# Reading a helical minibinder against a HicB antitoxin, edit by edit

The target is the HicB family antitoxin of a type II toxin-antitoxin system from Hyphomicrobiales.

Target sequence: MIAMPHVYALVHEERGSFGISFPDFPGCISGGHTLDEAIRRGAKALNFHVAGMVEGGERLPTLRSLDELRADAEFVESLDGGDLALVKFGIPDRCRG

Starting binder: NNIPPAELTPAQRIAPVEDSVARRSAYLEENAEEIGAAEAADEKRATEEFLRYLIRKNLRRMQ

Every structure and binding effect described here was computed from structure-based models; none was measured.

## 1. S20→E

The starting design was the first "current lead", the version each variant is built on and compared with. Its S20, on the binder's first helix, hydrogen-bonded to the backbone of target G27 and to target H49, and rested against G27. The edit put a longer, negatively charged glutamate there.

If the binder underwent S20→E, its complex with the target was predicted to form about as readily, so the lead kept its serine. E20 still hydrogen-bonded to H49 and packed on G27 and H49, but lost the link to the G27 backbone. The retained polar contact may have offset the lost one.

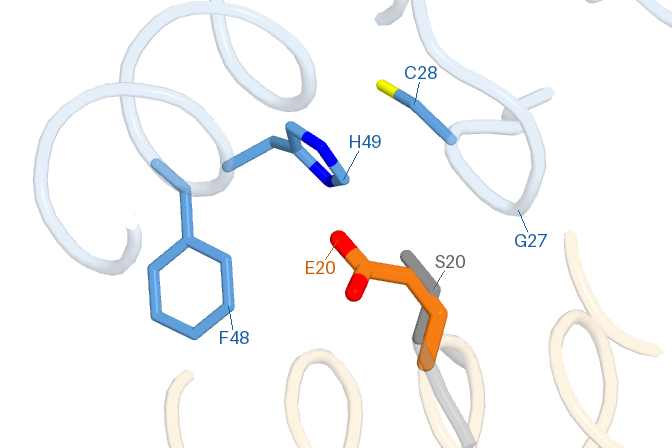
Close-up of S20→E, with the old side chain in gray, the new one in orange, and target residues G27, C28, F48 and H49 in blue. Throughout, dashed lines are the polar contacts of just the one model drawn; the text counts only contacts that most of the models share.

## 2. R23→W

R23, also on the first helix, lay against target F48. The edit replaced this long, positively charged side chain with tryptophan, a large aromatic one.

I'd call R23→W a clear loser for predicted binding, and R23 stayed. The model could not place the variant reliably, so there are no new contacts to read. An aromatic residue facing F48 sounds attractive, and the old contacts don't explain so large a drop; losing the positive charge may have contributed.

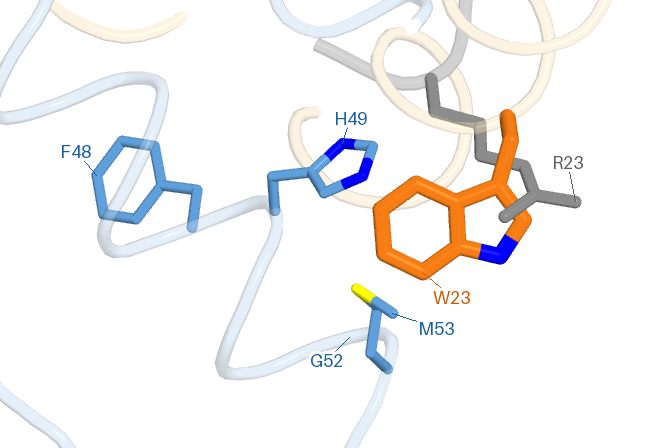
Close-up of R23→W beside target residues F48, H49, G52 and M53.

## 3. S20→F

This variant returned to S20, with its hydrogen bonds to the G27 backbone and H49. This time the edit brought in phenylalanine, which is large, aromatic and nonpolar.

The effect of S20→F on predicted target engagement was a plain improvement over the current lead, and F20 was carried forward. The new ring packed on target G27, C28, I29, A45, F48 and H49. Serine's hydrogen bonds were gone, but the broader, largely nonpolar contact probably more than made up for them. A close approach between binder R56 and target R15, two like charges, also disappeared.

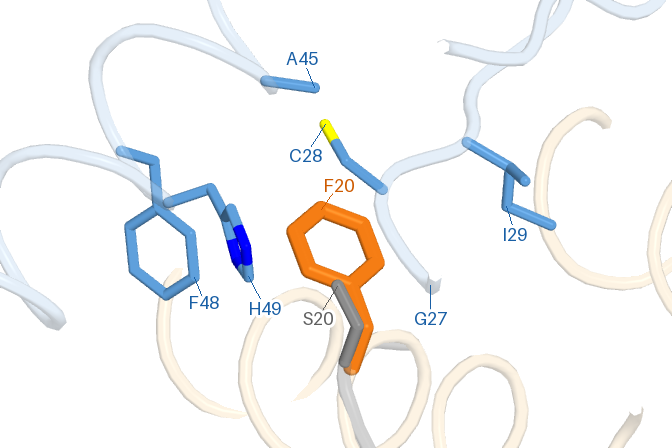
Close-up of S20→F among target residues G27, C28, I29, A45, F48 and H49.

## 4. Y27→M and F50→W

Two edits came together. Y27, on the first helix, packed on target F48. F50, on the second, packed on H12, G19, I20 and I29. Methionine replaced the tyrosine, and tryptophan the phenylalanine.

Consider Y27→M with F50→W, a pair predicted to leave binding about where it was; neither was kept. M27 still packed on F48. W50 reached E14 and F18 but lost I20, while binder R56 gave up a salt bridge with E14, and Y53 and K57 lost contacts with H12. Gains and losses may simply have balanced, though the pair hides each edit's own effect.

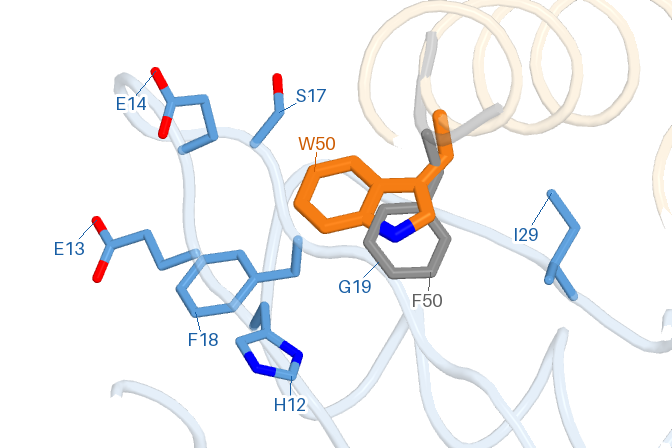
Close-up of F50→W, with target residues H12, E13, E14, S17, F18, G19 and I29.

## 5. V17→L and Y53→R

V17, on the first helix, packed on target G27 and I29. Y53, on the second, packed on H12 and E14. The edits gave position 17 a slightly larger nonpolar side chain and position 53 a long, positively charged one.

If the binder underwent both edits, its complex was predicted to form more readily, a plain gain, and both L17 and R53 joined the lead. L17 kept the same two contacts. R53 formed a salt bridge with E14 and hydrogen bonds to S17 and to the backbones of H12 and S17, while F50 and K57 lost some contacts nearby. Pairing a positive charge with acidic E14 is a likely contributor, but the edits were not tested apart.

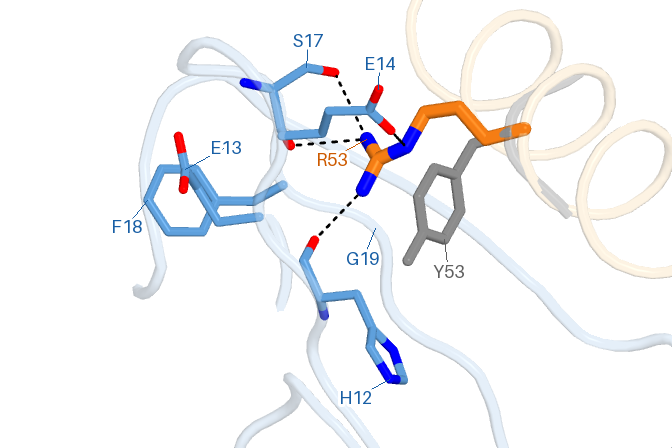
Close-up of Y53→R near target residues H12, E13, E14, S17, F18 and G19.

## 6. P16→S and R24→L

P16 made only marginal contact with target P26 and G27, while R24 lay against F48. Both sit on the first helix. The edits introduced a small polar serine and a nonpolar leucine.

I'd call the pair neutral for predicted binding, so P16 and R24 remained. S16 touched its neighbors as lightly as before, and L24 still packed on F48, a contact that evidently doesn't require arginine's charge. Elsewhere, binder L8 gained P26 and E43 gained a hydrogen bond to S30, while R13 lost its salt bridge with E74.

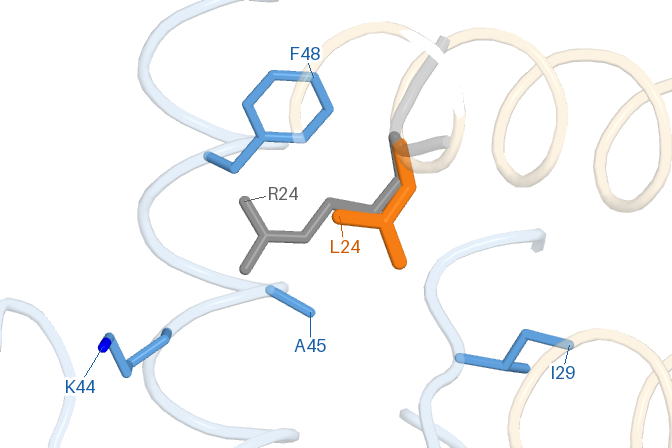
Close-up of R24→L with target residues I29, K44, A45 and F48.

## 7. E39→R and L54→G

Both positions are on the second helix. E39 formed salt bridges with target R40 and R41, despite sitting near the like-charged E37. L54 packed on I29. The edits reversed the charge at 39 and removed the side chain at 54.

The effect of this pair on predicted target engagement was a large reduction relative to the current lead, which kept E39 and L54. No dependable pose emerged. Arginine facing R40 and R41 would replace attraction with repulsion, and glycine would give up the contact with I29. Either could hurt; the pair cannot say which mattered more.

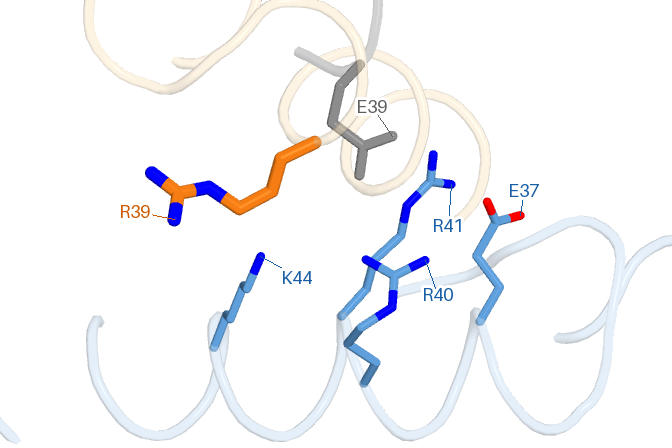
Close-up of E39→R, laid onto the earlier pose, near target residues E37, R40, R41 and K44.

## 8. R45→M

R45, on the second helix, hydrogen-bonded to target H33. Methionine is nonpolar and cannot replace that bond through its side chain.

Consider R45→M, which was predicted to leave binding much the same; the lead kept R45. M45 had no lasting contact with the target. Binder D42 gained packing on H33 but lost it on R41, and the E39 salt bridge with R40 disappeared. The R45 hydrogen bond probably contributed little overall.

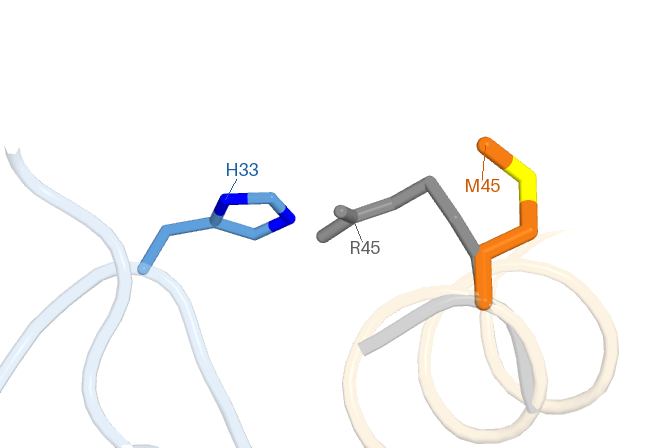
Close-up of R45→M beside target residue H33.

## 9. F20→M and R24→F

F20, carried since the third variant, packed on target G27, C28, I29, A45, F48 and H49. R24 packed on F48. Here methionine replaced the phenylalanine, and phenylalanine replaced the arginine.

If the binder underwent these two edits, its complex was predicted to form far less readily, and F20 and R24 stayed. The model gave no trustworthy placement. Methionine is nonpolar but lacks the aromatic ring, which may matter in this pocket. Because R24 changed too, the blame can't be assigned.

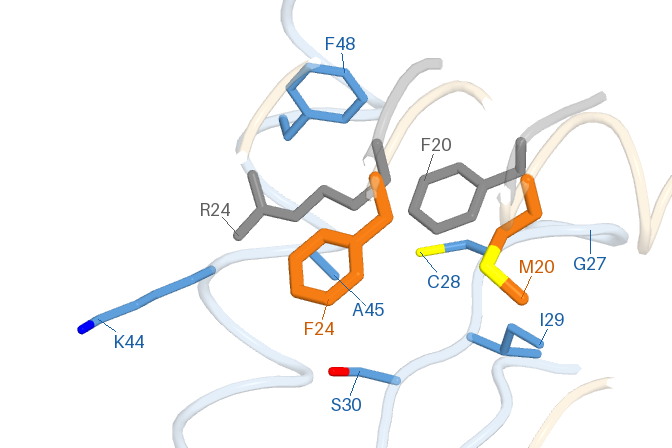
Close-up of F20→M and R24→F, laid onto the earlier pose, with target residues G27, C28, I29, S30, K44, A45 and F48.

## 10. E43→Y

E43, on the second helix, packed on target R41. The edit swapped a negatively charged side chain for a bulkier, neutral aromatic one.

I'd call E43→Y a decided loser for predicted binding, and E43 was retained. With no reliable pose, new contacts can't be described. Losing a negative charge beside R41, adding bulk, or both may be responsible.

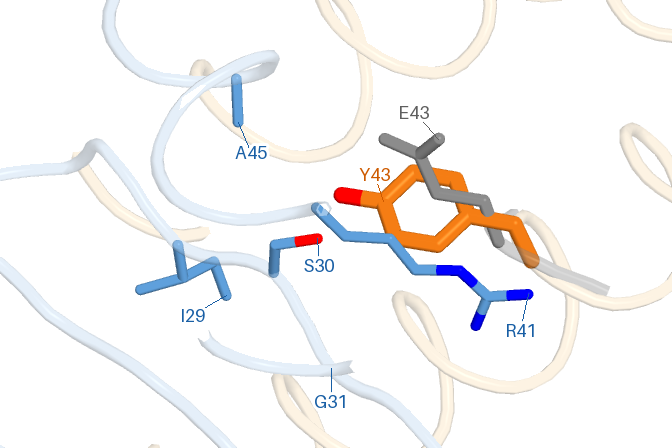
Close-up of E43→Y, laid onto the earlier pose, with target residues I29, S30, G31, R41 and A45.

## 11. F50→M

In the current lead, F50 packed on target G19, I20 and I29. The edit exchanged its aromatic ring for a flexible, nonpolar methionine.

The effect of F50→M on predicted target engagement was comparable to the current lead, which kept F50. M50 held all three contacts, which suggests that nonpolar character matters more here than aromaticity. R53 gained contacts with S17 and the E14 backbone, while E39 lost its salt bridge with R40 and R45 its bond to H33.

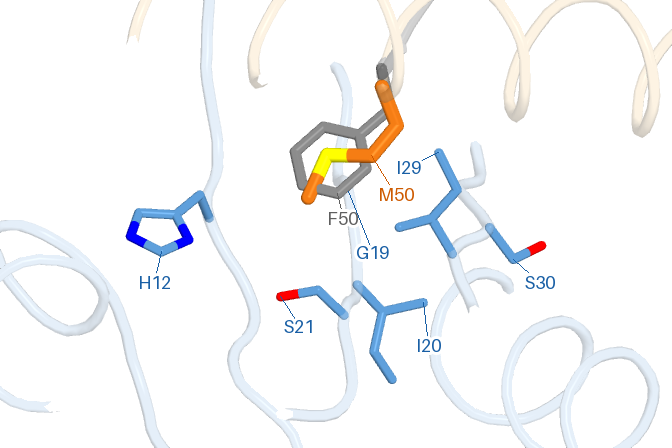
Close-up of F50→M with target residues H12, G19, I20, S21, I29 and S30.

## 12. N1→Y

N1 sits in the loop at the binder's start, without a steady contact with the target. The edit placed a large aromatic residue there.

Consider N1→Y, which was predicted to worsen binding plainly; N1 stayed. Y1 found no steady contact either. E39 lost its salt bridge with R40 and D42 its packing on R41, but the same losses accompanied the neutral F50→M, so the contacts don't explain this result.

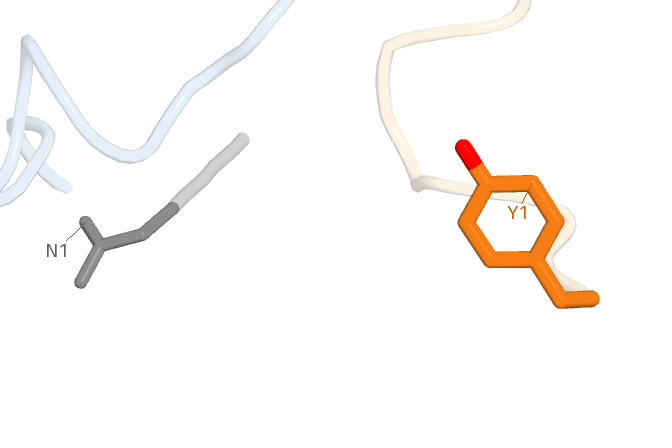
Close-up of N1→Y, with no target residue close enough to be drawn.

## 13. E49→T

E49, on the second helix, hydrogen-bonded to target S17. Threonine is shorter and uncharged.

If the binder underwent E49→T, its complex was predicted to form about as readily, and the lead retained E49. T49 only grazed S17. Binder L51 gained packing on I29, while the E39–R40 salt bridge and the R45–H33 hydrogen bond were lost. The bond from E49 seems to have been dispensable.

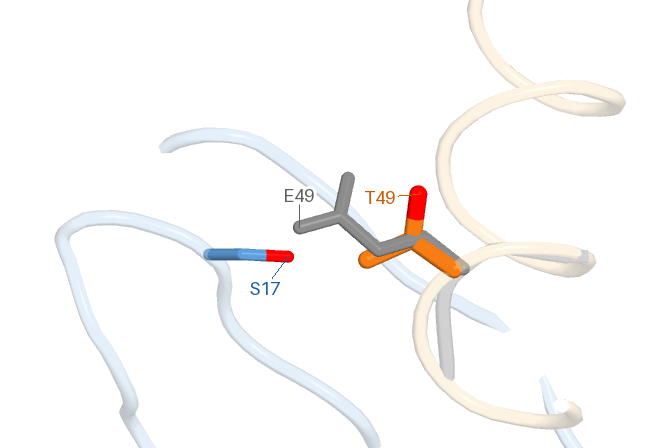
Close-up of E49→T beside target residue S17.

## 14. E43→Y and F50→H

Tyrosine was again placed at position 43, where E43 packed on target R41. This time histidine also replaced F50, which packed on G19, I20 and I29.

I'd call the combination a heavy loser for predicted binding; the lead kept E43 and F50. Again, no dependable pose was available. E43→Y had already caused a large drop alone, so this result says little about histidine, although a more polar ring may suit the nonpolar contacts with I20 and I29 less well.

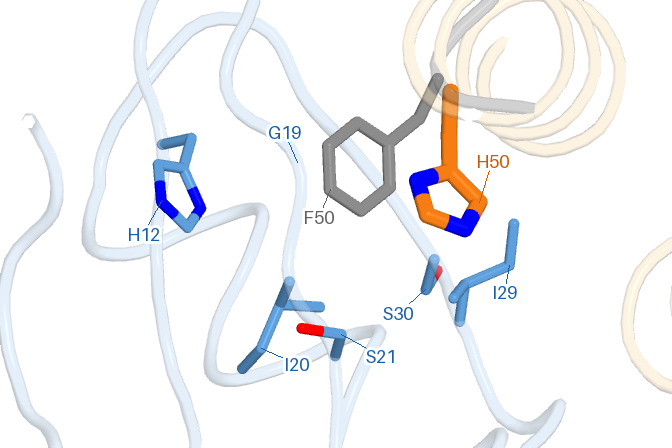
Close-up of F50→H, laid onto the earlier pose, with target residues H12, G19, I20, S21, I29 and S30.

## 15. E43→D and F50→M

The same two positions changed again. Aspartate, shorter but still negative, replaced E43 beside target R41, and methionine replaced F50 against G19, I20 and I29.

The effect of this pair on predicted target engagement was comparable to the current lead, which remained unchanged. D43 still packed on R41, and M50 kept its three contacts. Preserving the charge at 43 and the nonpolar character at 50 may explain the tolerance.

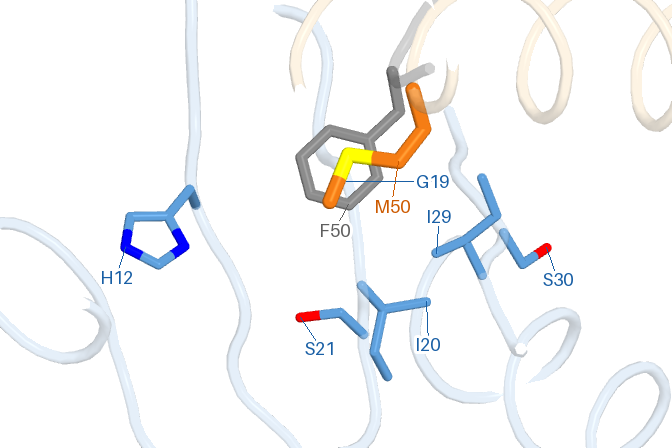
Close-up of F50→M in the paired variant, with target residues H12, G19, I20, S21, I29 and S30.

## 16. L17→T and R23→I

L17 packed on target G27 and I29, and R23 on F48, both from the first helix. The edits brought in threonine, smaller and more polar, and isoleucine, nonpolar and uncharged.

Consider L17→T with R23→I, which was predicted to worsen binding greatly; L17 and R23 stayed. No reliable pose resulted. Weaker nonpolar contact at 17 and the lost charge at 23 are both plausible causes, but they can't be separated.

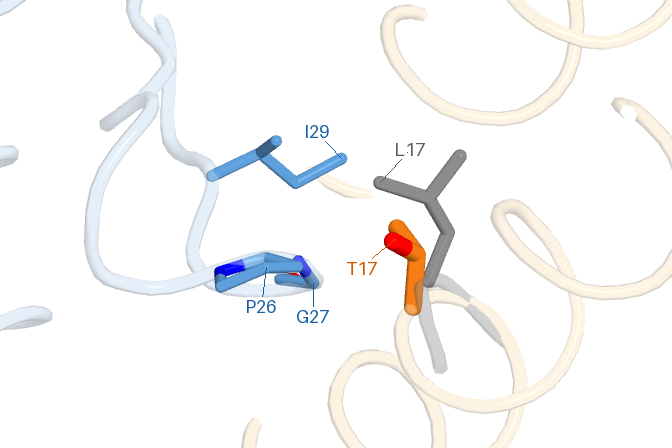
Close-up of L17→T, laid onto the earlier pose, with target residues P26, G27 and I29.

## 17. K57→E

K57, near the end of the second helix, made only slight contact with target H12. The edit reversed its charge from positive to negative.

If the binder underwent K57→E, its complex was predicted to form far less readily, so K57 remained. The variant had no dependable pose. So faint a contact can't account for the drop; a negative charge in the neighborhood of target E14 may be unfavorable.

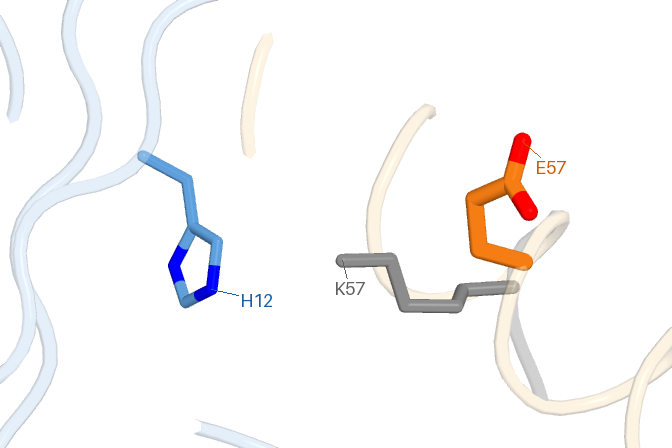
Close-up of K57→E, laid onto the earlier pose, beside target residue H12.

## 18. F50→Y

F50 still packed on target G19, I20 and I29. Tyrosine keeps the aromatic ring and adds a polar hydroxyl group.

I'd call F50→Y neutral for predicted binding, and F50 stayed. Y50 kept all three contacts and added a hydrogen bond to H12, while E39 lost its salt bridge with R40 and R53 its hydrogen bond to S17. The new bond may have been offset by those losses.

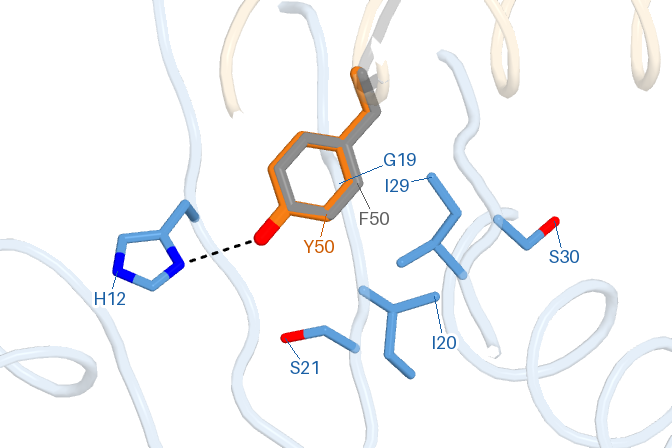
Close-up of F50→Y with target residues H12, G19, I20, S21, I29 and S30.

## The final design

The best design overall was the lead from the fifth variant, carrying S20→F, V17→L and Y53→R. Its predicted binding was far better than the starting design's.

Final binder: NNIPPAELTPAQRIAPLEDFVARRSAYLEENAEEIGAAEAADEKRATEEFLRRLIRKNLRRMQ

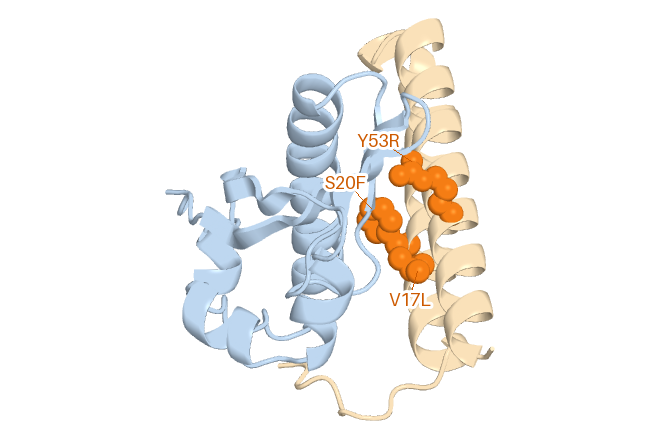
The whole final complex, with the target in pale blue, the binder in pale orange, and side chains that differ from the start as orange spheres.

## What this target wants from a binder

On the first helix, the predictions favor a large aromatic side chain at position 20, against target G27, C28, I29, A45, F48 and H49. Phenylalanine's gain over serine was isolated; methionine's failure was not. Position 17 seems to suit a nonpolar residue facing G27 and I29, and R23 is best left alone: tryptophan failed there by itself, and isoleucine failed in a pair.

On the second helix, they favor negative charge near target R40 and R41, at positions 39 and 43. Tyrosine at 43 is the clearest thing to avoid; the case against arginine at 39 is clouded by its partner edit. Position 50 accepts phenylalanine, methionine or tyrosine against G19, I20 and I29. Arginine at 53 is promising opposite E14, though its gain came alongside leucine at 17, and a negative charge at 57 should be avoided.

Positions 45 and 49 look more forgiving, despite their hydrogen bonds. Position 1 carries a caution: even a residue without steady target contact can alter the prediction.